# Nanobody substitutions against a thermonuclease family protein

The target is a thermonuclease family protein from Alphaproteobacteria, possibly a single domain of it: MRYLISVFSIWLAVPAIAQSLHVRDADTIVVDGTPVRLNGVDAPELGTQSGQNAKRWMVNYLRGKSITCELNGDRTHDRWVGVCFADGQDIGAAVIAAGHALDCARFSGGRYARLETPAARSRLRRARYC

The starting binder is a nanobody (VHH): AVQLQASGGGFVQPGGSLRLSCAASGFTFSDANMGWFRQAPGKEREFVSAISSLGMLTLYADSVKGRFTISRDNSKNTVYLQMNSLRAEDTATYYCAAQEGGFHGLGDPEYYEYWGQGTQVTVSS

Co-folded model of the target and the binder:
């Protein structure tokens, strides 16, 4: 004997509007469709192992967190420049403290310098313009 | 018809606080970036702050950073400006404005299609 009873519990899954967040590299994230360059963060280029490691770290660090950015009005190519937060914590501070990037004092005013790890200073090369 | 109704202005002493609200109708609020601009007598309209459609990105004029906070509530079709540590130079008519489409030219009034009538903020002893 078979029911023809439709399940009457309609939970209309309100489609979760996917928060448009993805990591371009360790100093650039795309927030709500807008590429944001993390101000004062000097991360290795993607073409290097350090750059790939830093990107992987950033993907994992940001997973499941609420992201906001305060832009500073500057643009570089297709990107806005800003300071971004994951659950209220400065993402630039986190990636530098994790040893995946160096402070770029020319743009940060030294904001992250004390967070640099000795291992990162030995392993990574600071960009000339920093 | 599109309406942006700004409110919450008034008279306040230096160091005081005000919260401005801007209620919106006549367009899809959750698709719009919102901005606050101000104009003092004898001065050009100047940018104050902007917030992206989902509230994830903010921008502030240097003169208000650390003192003003923009926010929005898409369930109420309303954008807010919390103004703390007010100074005499903050005296102006404050306008909310809306920009549909991409997050471009946020500090530039030419990129904003819809404008409110403004609310007066006067900071004096």
């Amino acid at each position: 004997m078979r029911y023809l009873i439709s399940v009457f519990s309609i939970w209309l899954a309100v489609p979760a509007i996917a928060q448009s967040l993805h990591v371009r590299d360790a100093d650039t994230i795309v927030v709500d469709g807008t590429p944001v360059r993390l101000n004062g963060v000097d991360a290795p280029e993607l073409g290097t192992q350090s750059g790939q490691n830093a990107k992987r770290w950033m993907v994992n660090y940001l997973r499941g967190k609420s992201i906001t950015c305060e832009l500073n009005g500057d643009r570089t190519h297709d990107r806005w420049v800003g300071v971004c937060f994951a659950d209220g914590q400065d993402i630039g501070a986190a990636v530098i403290a994790a040893g995946h990037a160096l402070d770029c004092a020319r743009f940060s005013g030294g904001r992250y310098a004390r967070l640099e790890t000795p291992a990162a200073r030995s392993r990574l090369r600071r960009a000339r313009y920093c | 018809a599109v309406q942006l109704q700004a409110s919450g202005g008034g008279f306040v002493q230096p160091g005081g606080s005000l919260r401005l609200s801007c209620a919106a109708s006549g367009f899809t609020f959750s698709d719009a970036n919102m901005g606050w601009f101000r104009q003092a007598p004898g001065k050009e309209r100047e940018f104050v702050s902007a917030i992206s459609s989902l509230g994830m990105l903010t921008l502030y004029a240097d003169s208000v950073k650390g003192r003003f906070t923009i926010s929005r509530d898409n369930s109420k079709n309303t954008v807010y400006l919390q103004m703390n540590s007010l100074r005499a130079e903050d005296t102006a008519t404050y306008y909310c404005a809306a920009q549909e489409g991409g997050f471009h030219g946020l500090g530039d009034p030419e990129y904003y299609e819809y404008w409110g009538q403004g609310t007066q903020v006067t900071v004096s002893s």

The site lies mostly on target strands, which carry V31, T34, V36, I67 through L71, W80 and F85, with I17, D32, N72 and G73 in loops. The nanobody engages it mainly through CDR2, whose backbone hydrogen-bonds to that of target C69 and L71. Framework Y60 and CDR3 F103 add further contacts. Numbering is sequential along each chain, not an antibody scheme.

All structures and outcomes here are computed predictions, untested by experiment. Each mutant is built on, and compared with, the best design so far, called the template.

## 1. M56W and L57T

In CDR2, M56 packs against target Q19, V31, D32 and I67, and L57 against V31, T34, C69 and L71. With tryptophan and threonine in their places, predicted binding is sharply reduced. The mutant cannot be placed reliably on the target, and this pair alone does not tell us which substitution is responsible.

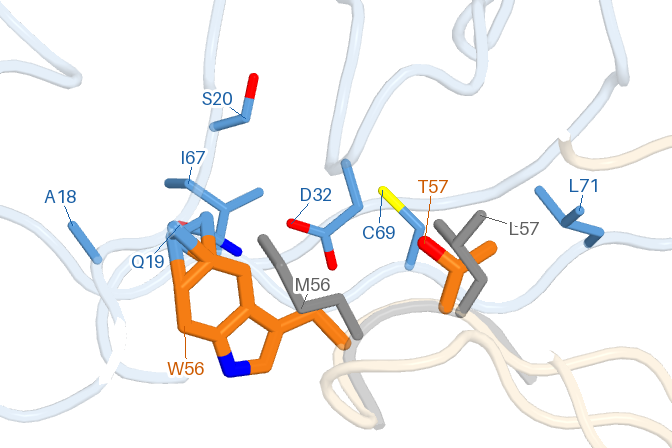
M56W and L57T, with old side chains gray, new ones orange and target residues blue, including Q19, D32, I67, C69 and L71. Only one of the repeated predictions is pictured each time, with dashes for its possible hydrogen bonds; some don't hold up in repeat predictions, and the text doesn't count them.

## 2. M56D

Aspartate replaces the methionine lying against target V31, D32 and I67. This mutant underperforms badly in silico. No dependable pose emerges, but a carboxylate would plausibly be unwelcome among hydrophobic side chains and beside the acidic D32.

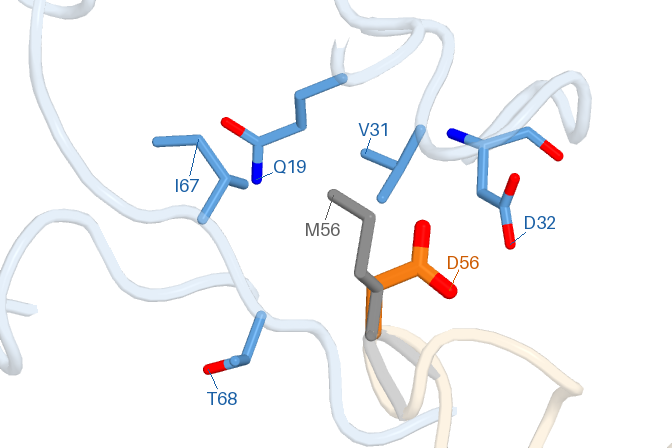
M56D laid onto the template's pose, near target Q19, V31, D32, I67 and T68.

## 3. L57I

Binder L57, which contacts target V31, T34, C69 and L71, becomes its isomer. Predicted binding is essentially unchanged, and the template keeps leucine. Isoleucine retains all of those contacts except T34, suggesting that the patch tolerates a different shape at similar size and hydrophobicity.

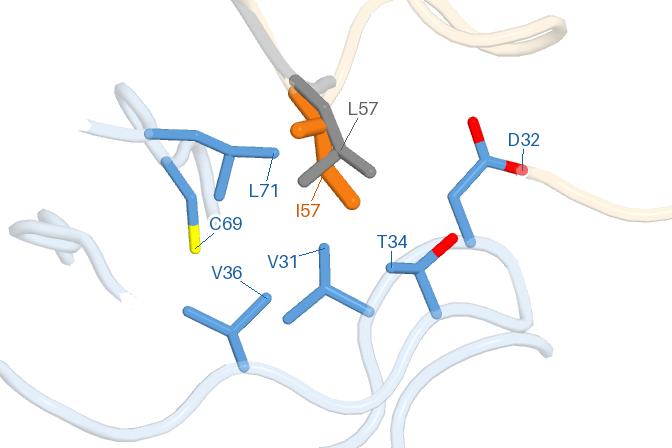
L57I among target V31, T34, V36, C69 and L71.

## 4. L57T

The same leucine, on its largely nonpolar patch, now becomes threonine with M56 left in place. The result is far inferior by the score, and its binding mode is uncertain. Threonine is branched like isoleucine, so its smaller size and hydroxyl are the likelier problems. This substitution could by itself account for the first mutant's result.

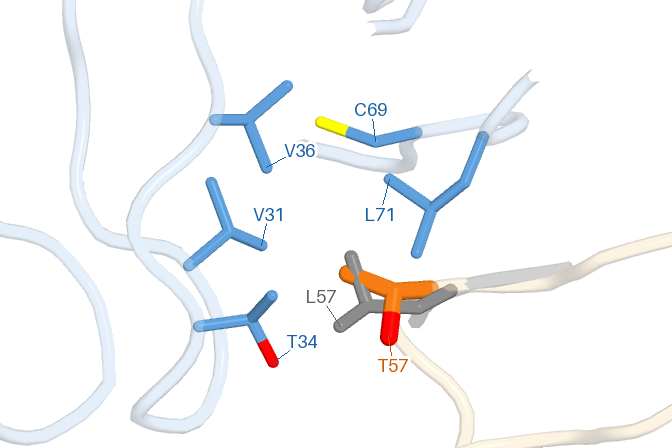
L57T with target V31, T34, V36, C69 and L71.

## 5. L57Y

Tyrosine takes over from the leucine resting on target V31, T34, C69 and L71. Predicted binding falls steeply. There is no trustworthy pose to inspect, though a long ring with a polar tip may fit poorly beside the paired backbones.

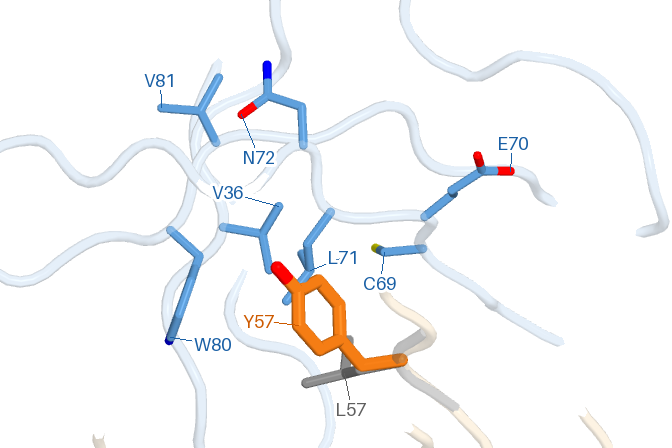
L57Y laid onto the template's pose, near target V36, C69, L71 and W80.

## 6. L54F and T58Y

In CDR2, L54 leans on target D32, while T58 makes backbone hydrogen bonds with C69 and L71. With both made aromatic, the mutant outperforms the template in silico and replaces it. F54 reaches target I17 as well as D32, and Y58 keeps the hydrogen bonds while packing against C69 and E70. Either ring could be helping by burying more surface.

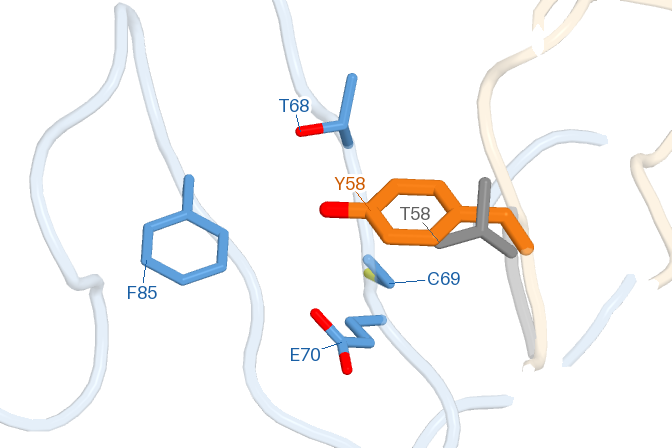
T58Y beside target T68, C69, E70 and F85.

## 7. F54L and F103W

Binder F54, against target I17 and D32, returns to leucine, and CDR3 F103, against T34, L71 and W80, becomes tryptophan. Predicted binding is improved, and both substitutions carry forward. L54 only grazes D32, and W103 sits on L71 and W80, so the contacts do not explain the gain. The larger indole may cover that surface better, but its effect is not isolated.

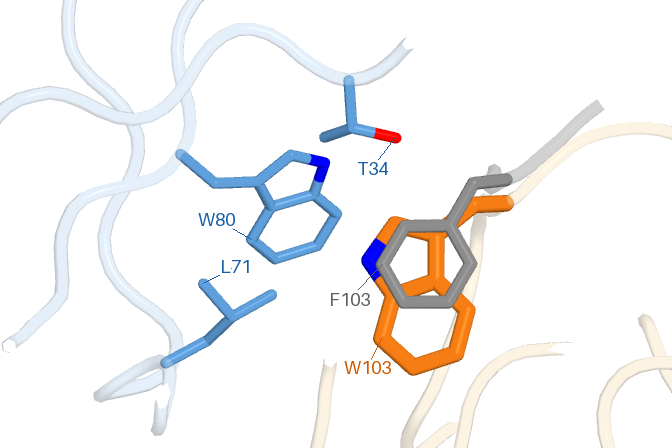
F103W with target T34, L71 and W80.

## 8. S52T and Y58K

Threonine replaces CDR2 S52, which just brushes target D32, and lysine replaces Y58, which lies along C69 and E70. The pair underperforms by a wide margin in silico, leaving no reliable pose. Losing the ring is a plausible cause, although the extra methyl at 52 could also disturb the loop.

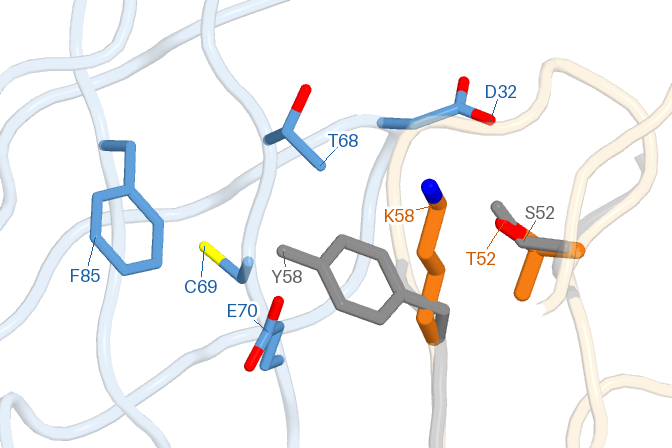
Y58K and S52T near target D32, T68, C69, E70 and F85.

## 9. S53R

CDR2 S53, in only marginal contact with target D32, becomes arginine. This mutant is superior by the score and becomes the template. R53 forms a salt bridge with D32. As the sole substitution it earns the credit, probably because its long, positive side chain reaches a carboxylate that serine hardly engaged.

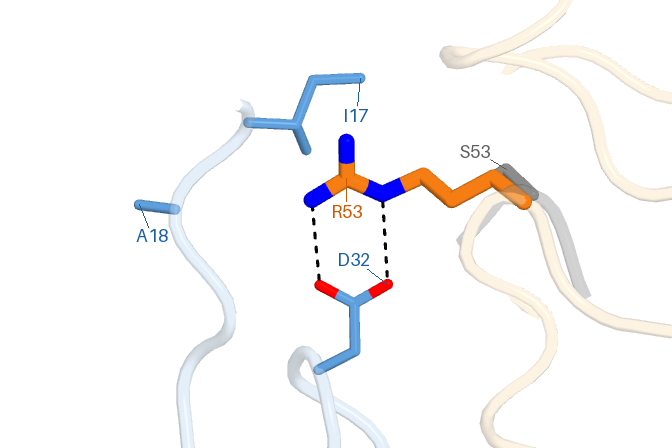
S53R with target I17, A18 and D32.

## 10. L57F and W103R

In this template, L57 contacts target V31, T34 and C69, and W103 covers T34, L71 and W80. Changing them to phenylalanine and arginine greatly reduces predicted binding. F57 adds V36 and L71 to its contacts, but R103 finds no stable partner. Binder M56 also loses target I67, and binder L106 loses W80. The ring at 57 may wedge the surfaces apart, or arginine may suit the nonpolar patch poorly.

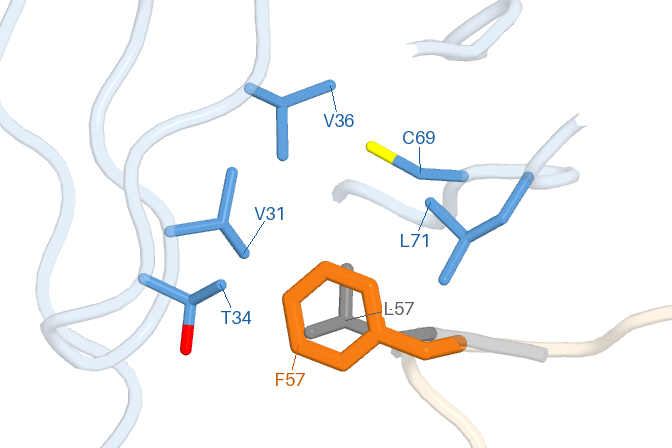
L57F among target V31, T34, V36, C69 and L71.

## 11. R53Y and G105A

Tyrosine replaces the arginine paired with target D32, and alanine replaces CDR3 G105, which has no persistent target contact. In silico, the mutant underperforms heavily. Y53 rests against D32, A105 skims W80, and binder S52 and the L54 backbone gain hydrogen bonds to D32. These may not repay the lost salt bridge, though removing glycine could also strain CDR3.

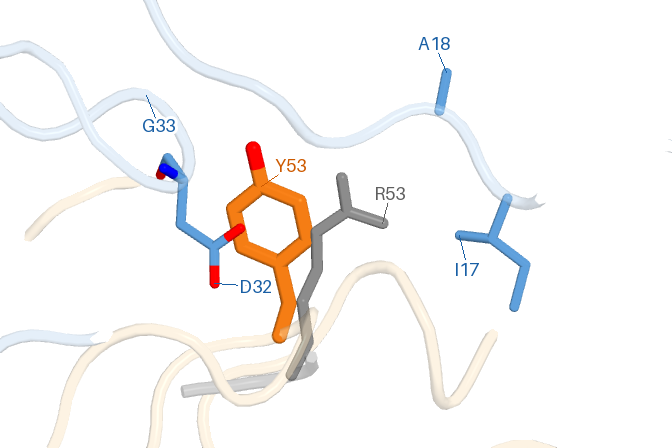
R53Y near target I17, A18, D32 and G33.

## 12. S30Y and R53Q

CDR1 S30, with no regular target partner, becomes tyrosine, while R53, bridged to target D32, becomes glutamine. Predicted binding is reduced. Y30 remains unengaged and Q53 scarcely reaches D32. Binder S52 and L54 again hydrogen-bond to D32, and M56 packs against it, while W103 loses T34. The missing positive charge is the simplest explanation, without excluding an effect of Y30.

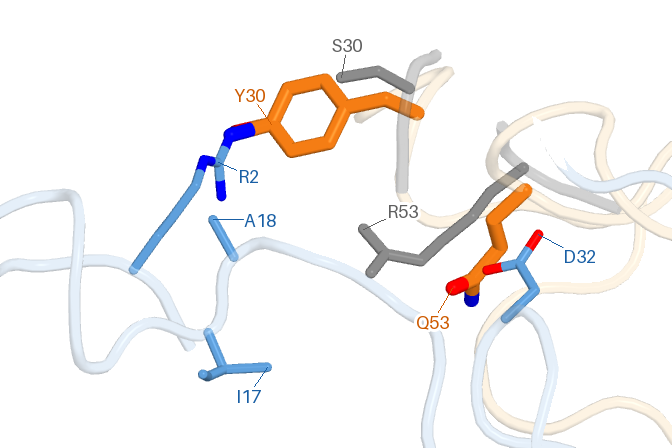
R53Q and S30Y with target R2, I17, A18 and D32.

## 13. Y58H

Histidine replaces the tyrosine packed along target C69 and E70. By the score, this mutant is far inferior. The backbone hydrogen bonds survive, but the packing at 58 disappears, and binder Y60 loses E70 too. The smaller, more polar ring seems unable to hold this stretch of the interface together.

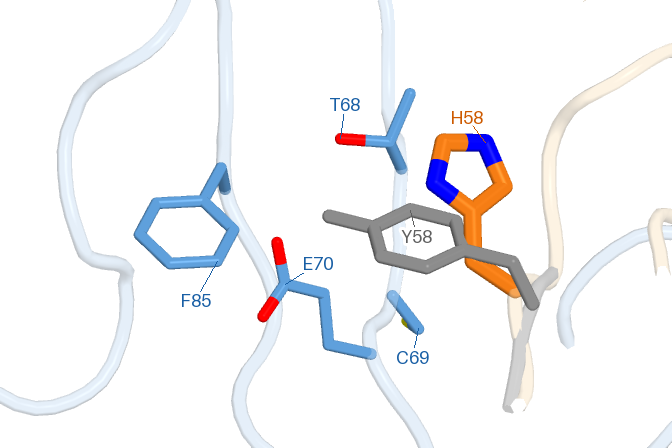
Y58H beside target T68, C69, E70 and F85.

## 14. R53D and L57N

Binder R53, the partner of target D32, becomes aspartate, and L57, on V31, T34 and C69, becomes asparagine. Predicted binding is much reduced. D53 puts a negative charge close to D32, while N57 hydrogen-bonds to the V31 backbone and touches L71. Binder M56 and L59 gain contact with D32 and N72, respectively. Repulsion and lost hydrophobic packing probably outweigh these additions, in unknown proportions.

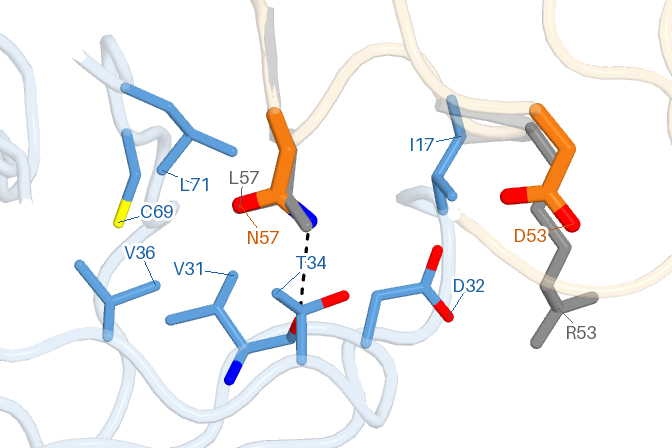
L57N and R53D near target V31, D32, T34, C69 and L71.

## 15. Y58T and W103F

Y58, on target C69 and E70, and W103, on T34, L71 and W80, revert to their starting residues. The mutant underperforms the template in silico. T58 keeps only the backbone hydrogen bonds, F103 touches the same residues as tryptophan did, and binder L57 gains L71. The contacts point toward lost packing at 58, although the smaller ring at 103 may contribute.

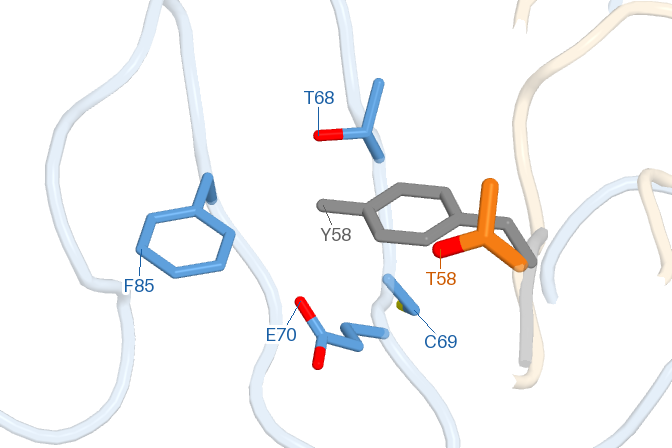
Y58T beside target T68, C69, E70 and F85.

## The best design and what the target wants

Mutant 9, carrying S53R, T58Y and F103W, ranks highest, with a confidently modelled interface and predicted binding far above that of the start: AVQLQASGGGFVQPGGSLRLSCAASGFTFSDANMGWFRQAPGKEREFVSAISRLGMLYLYADSVKGRFTISRDNSKNTVYLQMNSLRAEDTATYYCAAQEGGWHGLGDPEYYEYWGQGTQVTVSS

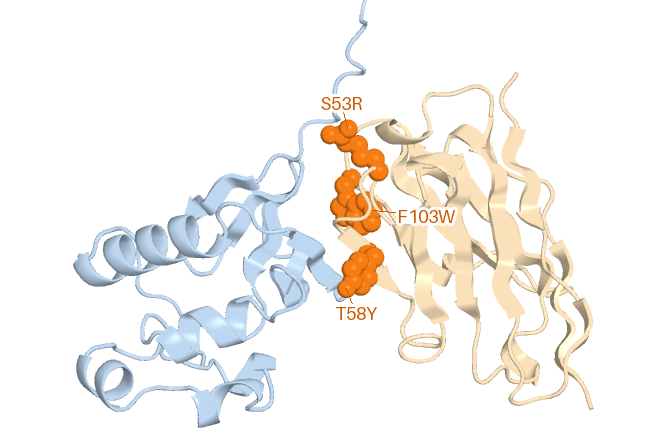
The final complex, with the target pale blue, the binder pale orange and side chains that differ from the start as orange spheres.

The predictions favor a CDR2 that pairs its backbone, at 56 and 58, with target C69 and L71, and supports that pairing with side-chain packing. That means methionine at 56 against V31 and I67, leucine or isoleucine at 57 against V31 and C69, and tyrosine at 58, joining binder Y60 on target E70. They also favor arginine at 53, opposite target D32. An aromatic residue at 103 covers target L71 and W80, with tryptophan in the best design, though it is never tested alone.

The things to avoid, by these predictions, are aspartate at 56, threonine or tyrosine at 57, and histidine at 58. Paired substitutions also argue, less directly, against a neutral or acidic residue at 53, phenylalanine or asparagine at 57, lysine at 58 and arginine at 103.